# Shaping a minibinder for bacteriophage Gp15

A binder at this site on Gp15, a protein from a Leuconostoc bacteriophage, must cover hydrophobic helical surface while accommodating the charged side chains around it. Burying nonpolar groups is generally favorable, but taking water from a charge is costly unless a new partner replaces it.

Target sequence, possibly one domain of the protein: MRLNEQLTDIIEFDGHQYELNMSFDNVLTLFDMLADDELTEFEKLNGAIILLIGHDIEVDWQTKQDIFEAVFKQAINSTSNDDVSYDLAGNPMPNNPSEQEKDFDLKQDADLIFASFLFDYKIDLFEQQGKMHWKKFIALLNNLSSETPLSRIREIRNYQPSKHDSAEYKEKMQKLKRRVALREEGDYG

Starting 65-residue binder: NEEAEKYIKIFRKLSKGNPSIEKLFKRLERDYEDDEDDFFFILWLLLKAIMKYNGEDFDDDFFDD

All structures and binding effects described here are computed, not measured. Each step edits the best design so far and is compared with it.

## Helices 2 and 3 across the site

Q: In step 1, what do S20I and R27S in binder helix 2 do alongside D38F and K52P in helix 3?

A: Predicted binding is weaker. Originally, binder S20 hydrogen-bonds to target D124, R27 forms a salt bridge with target D111, and K52 rests on target F119. Isoleucine lacks the hydroxyl and proline can disrupt a helix, but the variant has no reliable pose to confirm either explanation.

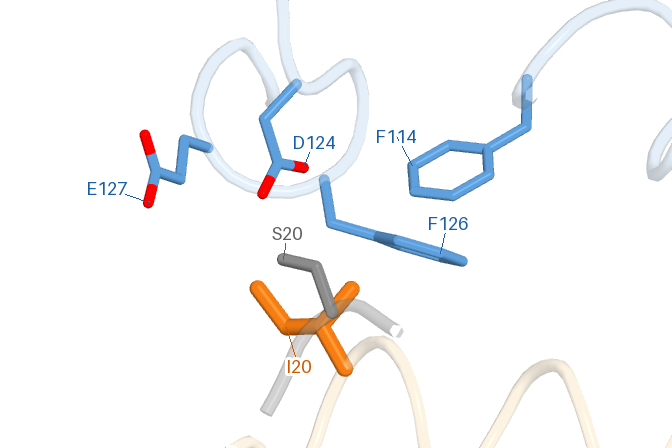
S20I is overlaid on the earlier pose near target F114, D124 and F126, with the old side chain gray, the new one orange and target residues blue. Dashes in these pictures mark polar contacts in a single prediction; the text goes by what most predictions agree on, which may be fewer bonds.

Q: How does helix 3 respond to D38A, I42M, L45V and L46V in step 2?

A: The variant is a poorer predicted binder. Binder I42, L45 and L46 originally cover target I153, R152 and L112. Valine's shorter reach and lower helix propensity may hurt, though the new contacts are uncertain.

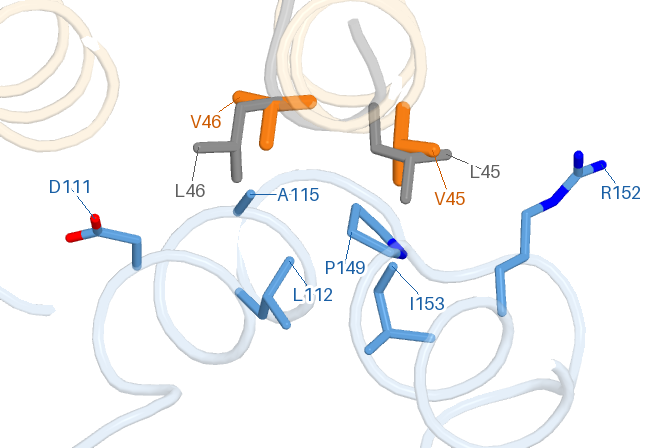
L45V and L46V appear beside target L112, R152 and I153.

Q: What follows from L24E and L28R, both in helix 2, in step 3?

A: This is expected to be a weaker binder, and it cannot be placed confidently. Binder L24 lies against target D111 and F114, so glutamate plausibly trades nonpolar contact for repulsion. L28R could also contribute.

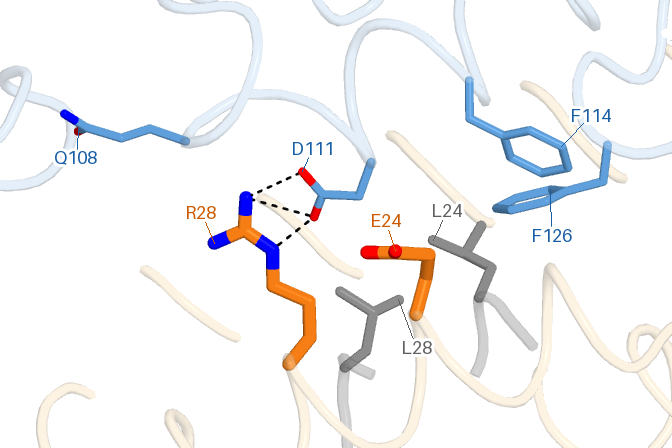
L24E and L28R are shown with target D111 and F114.

Q: Step 4 combines R27K, D37F, I42N and L45M. How does it fare?

A: Predicted binding weakens. No dependable pose emerges, but polar asparagine may be a poor substitute where binder I42 meets hydrophobic target I153.

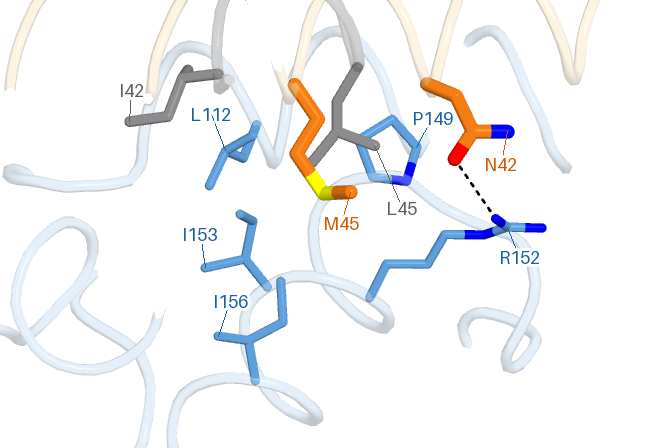
L45M and I42N appear near target P149, R152 and I153.

Q: What about D31R, D37S, F41H and L45F in step 5?

A: They give a poorer predicted binder, so the starting design stays. Binder F41 nestles among target I153, I156 and L176, which may suit the more polar histidine less well. With the new arrangement uncertain, that remains an inference.

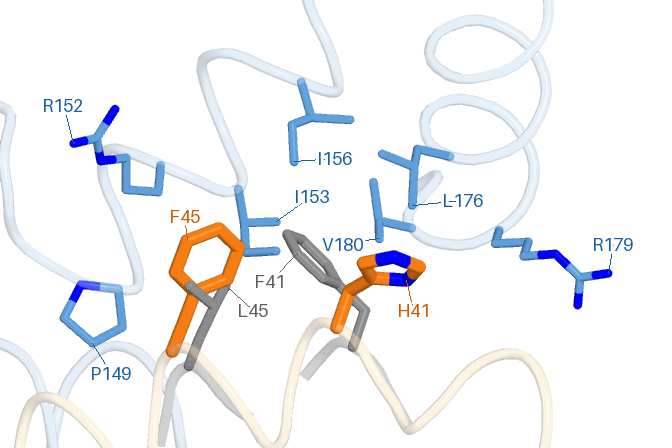
L45F and F41H are drawn with target I153, I156 and L176.

## Helix 3 and its surroundings

Q: Step 6 makes R27S, D37K, D38P and, at the binder's C terminus, D65Y. What happens?

A: Predicted binding is much stronger, and all four edits carry forward. Binder S27 replaces the salt bridge to target D111 with a hydrogen bond. P38 settles against target R179, which D38 only grazed, while K37 finds no lasting partner. Y65 contacts target L176 and makes a backbone hydrogen bond to target K172. Binder L45 and K48 also gain contact with target P149 and F119, respectively. Broader packing may explain the gain, but no edit is isolated.

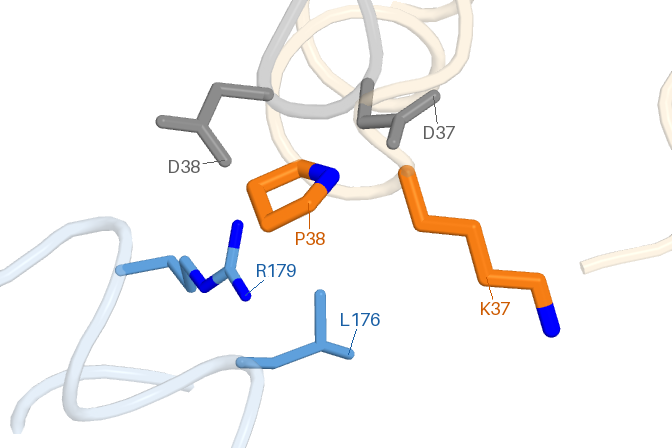
D38P and D37K appear near target L176 and R179, with the old binder overlaid on the new pose.

Q: What do K37E and P38F, early in helix 3, do in step 7?

A: Predicted binding is about the same, and neither is kept. Binder E37 gains a salt bridge with target K175, and F38 reaches target V180 as well as R179. However, binder L45 loses target P149 and L46 loses target L112, perhaps offsetting the gains.

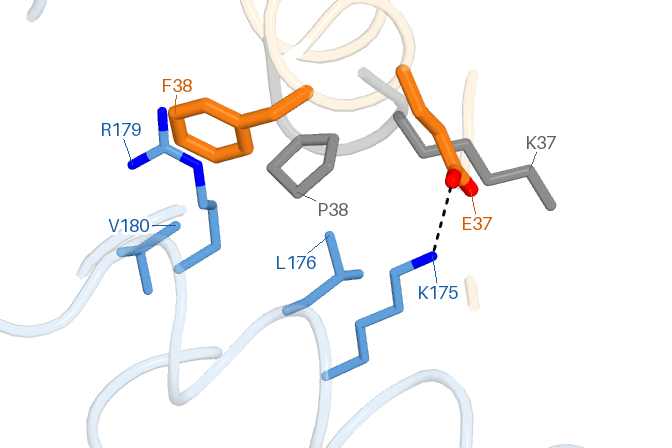
P38F and K37E are shown with target K175, R179 and V180.

Q: Step 8 changes one helix 3 residue, L46Y. What is the effect?

A: The design is expected to be a stronger binder, and Y46 is kept. Leucine contacted target L112; tyrosine spans D111, L112 and A115 and hydrogen-bonds to the L112 backbone. A broad ring with a polar tip appears to suit this mixed surface, even though binder F41 loses target I153.

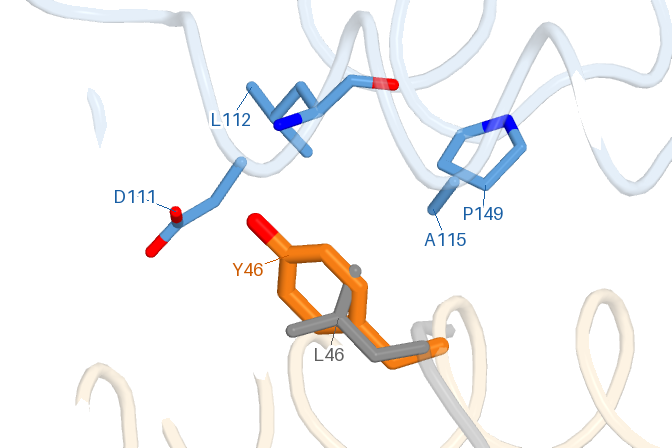
L46Y appears beside target D111, L112 and A115.

## The later turns of helix 3 and their neighbors

Q: How do N18D, S20G, Y46F and Y53I fare together in step 9?

A: They make a far poorer predicted binder, with no trustworthy pose. The edits remove the hydroxyls that bond to target D124 and L112, plus the ring lying on target L118 and K122. Any of these losses could matter.

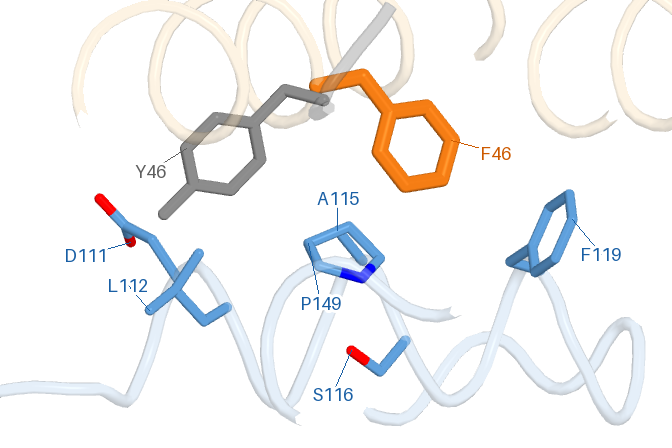
Y46F is drawn with target D111, L112 and A115.

Q: Step 10 introduces L28Y, D34I, K52M and Y53F. What results?

A: Predicted binding is much weaker. Beforehand, binder K52 lies along target F119 and hydrogen-bonds to its backbone, while Y53 meets target L118 and K122. Both lose their polar tips, a possible cost that the uncertain pose cannot confirm.

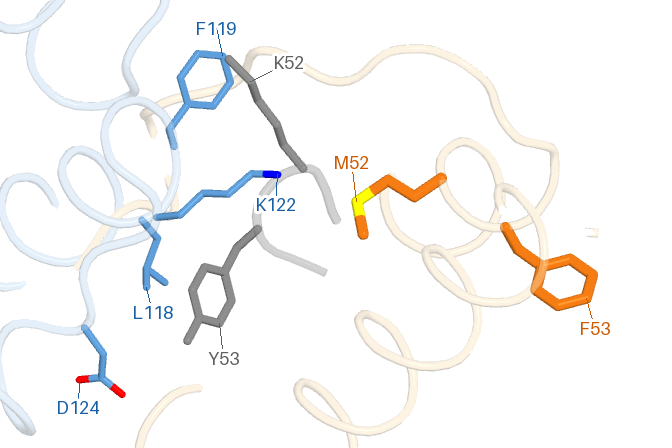
Y53F and K52M are overlaid on the earlier pose near target L118, F119 and K122.

Q: What comes of P38D, A49K, K52A and Y53G in step 11?

A: A much weaker binder is expected, and its placement is unresolved. Binder A49 fits against target A115, F119 and P149, where lysine may be too bulky and charged. Trimming K52 and Y53 probably sacrifices packing too.

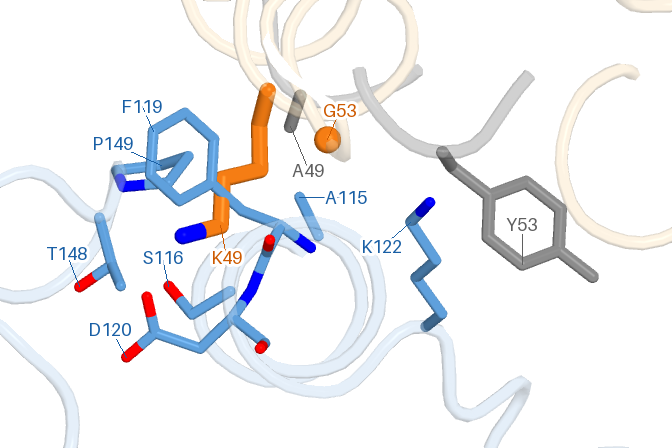
A49K and Y53G are overlaid on the earlier pose near target A115, F119, K122 and P149.

Q: Step 12 makes K48M alone. How does it compare?

A: Predicted binding is essentially unchanged, so K48 stays. Methionine keeps contact with target F119, adds P149 and R152, and removes a positive charge near R152. Binder K52 meanwhile loses its hydrogen bond to the target F119 backbone, which may cancel the benefit.

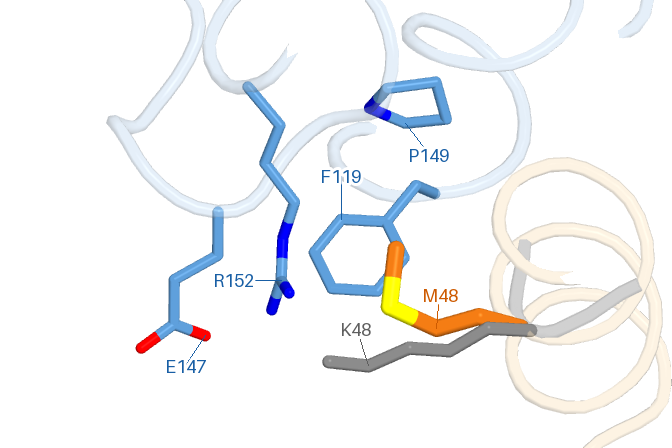
K48M appears with target F119, P149 and R152.

Q: What happens when step 13 pairs L28A with Y46F?

A: The result is a far poorer predicted binder. Binder F46 still covers target D111, L112 and A115 but lacks the hydrogen bond, and A49 loses target P149. The hydroxyl is a plausible cause. Yet L28, which only brushes target D111, might support the binder's own fold, so blame cannot be assigned.

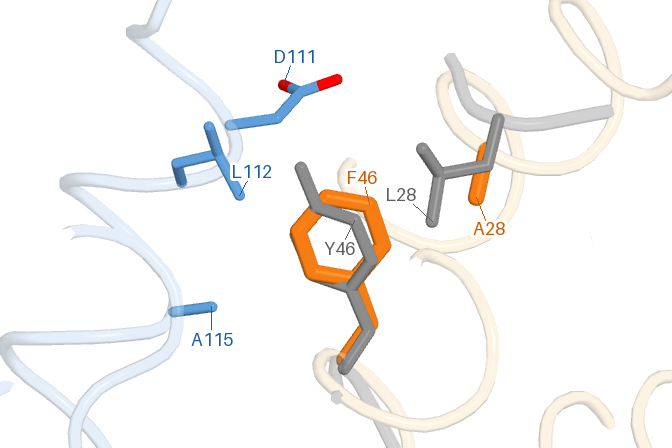
Y46F and L28A are shown near target D111, L112 and A115.

## The start of helix 3

Q: Step 14 applies K37E and P38F with Y46 now present. What is the outcome?

A: Predicted binding is stronger, and both edits carry forward. Where binder P38 touched target K175, L176 and R179, F38 covers L176, R179 and V180. Binder Y32 also reaches R179, while E37 has no steady partner. Some contacts disappear, including the hydrogen bond from binder S27 to target D111, so the gain is only partly explained. The same pair was neutral in step 7, suggesting that its value depends on the surrounding sequence.

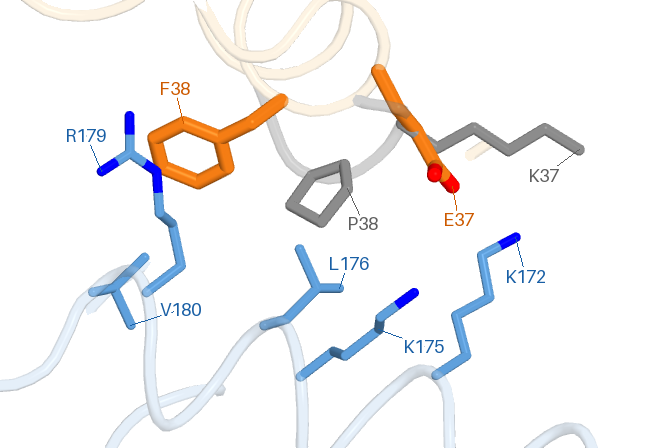
P38F and K37E appear beside target K175, L176, R179 and V180.

## Helix 2 and the loops

Q: What does the single helix 2 edit S20E do in step 15?

A: It makes predicted binding much weaker. Binder S20 touches target F114 and F126 and hydrogen-bonds to D124; glutamate retains only F126. Binder K23 and L24 also lose contact with those rings. A longer, negative side chain probably fits badly beside the target's aspartate.

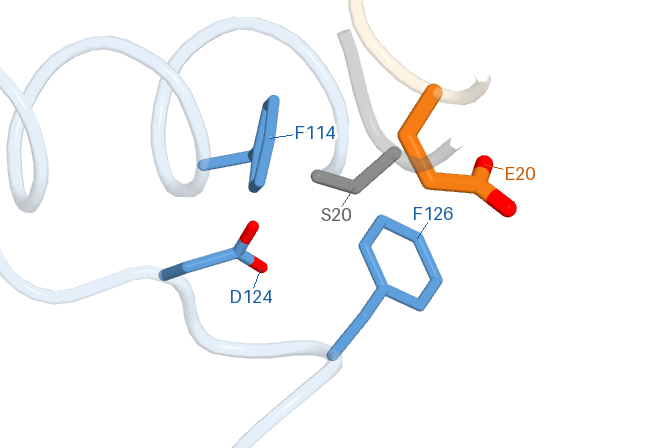
S20E is drawn with target F114, D124 and F126.

Q: Step 16 combines K23R, Y32N, W44E and E56L. How does it fare?

A: This is a better predicted binder, and all four edits are kept. Binder R23 rests on target F126 as lysine did, and N32 hydrogen-bonds to target R179 where tyrosine packed. Neither E44 nor L56 steadily touches the target. Elsewhere, binder I21 gains target F114 and L118, S27 regains its bond to target D111, and K48 loses target F119. Helix 2 may sit better, though no single edit can take credit.

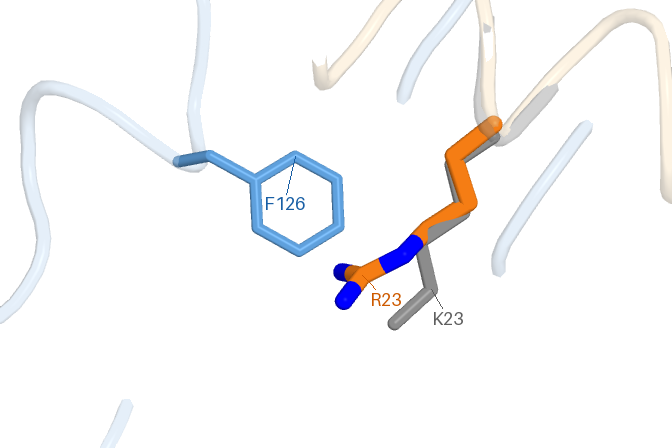
K23R appears beside target F126.

Q: What do L24Q and D31E, both in helix 2, do in step 17?

A: The variant is expected to be a weaker binder and is set aside. Binder Q24 keeps contact with target F114 and hydrogen-bonds to the D111 backbone, while E31 no longer places a like charge near D111. However, binder R23 loses target F126 and S27 loses its bond to target D111, which may outweigh those gains.

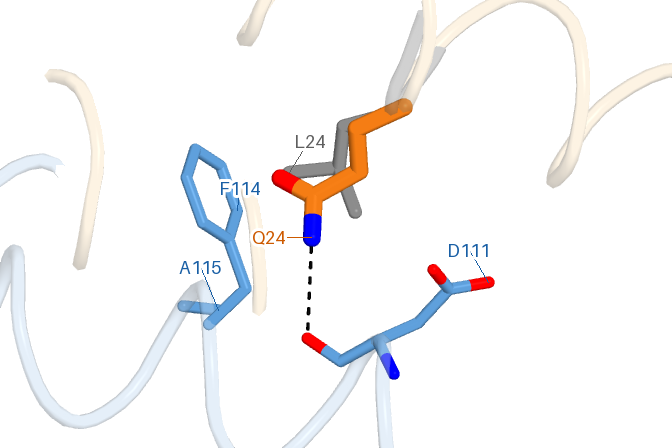
L24Q is shown with target D111, F114 and A115.

## The whole interface

The best design overall comes from step 16 and is expected to be a much stronger binder than the start. It carries K23R, R27S, Y32N, D37E, D38F, W44E, L46Y, E56L and D65Y.

Final sequence: NEEAEKYIKIFRKLSKGNPSIERLFKSLERDNEDDEEFFFFILELYLKAIMKYNGLDFDDDFFDY

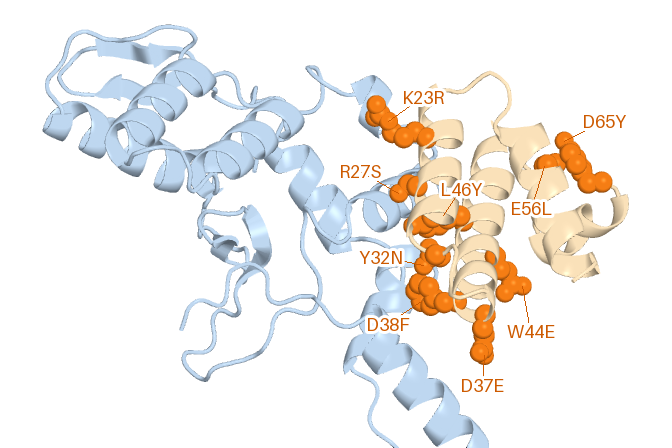
The final complex shows the target in pale blue and the binder in pale orange, with side chains that differ from the start as orange spheres.

Along binder helix 3, the predictions favor a largely hydrophobic face: F38 against target L176, R179 and V180; F41 against I153 and I156; L45 against P149 and R152; small A49 and long K52 against F119; and Y53 against L118 and K122. Tyrosine at binder position 46 has the clearest individual support, although the final model shows its packing without the earlier hydrogen bond.

On helix 2 and the following loop, they favor nonpolar I21 and L24 against target F114 and a long side chain at 23 against target F126. Compact polar binder residues meet the target's charges: S20 with D124, S27 with D111, and N32 and D35 with R179.

The predictions argue most directly against glutamate at binder position 20. More tentatively, since those edits came in groups, they disfavor polar replacements at 24, 41 and 42, a large charged residue at 49, and removing the polar tips or bulk of Y46, K52 and Y53.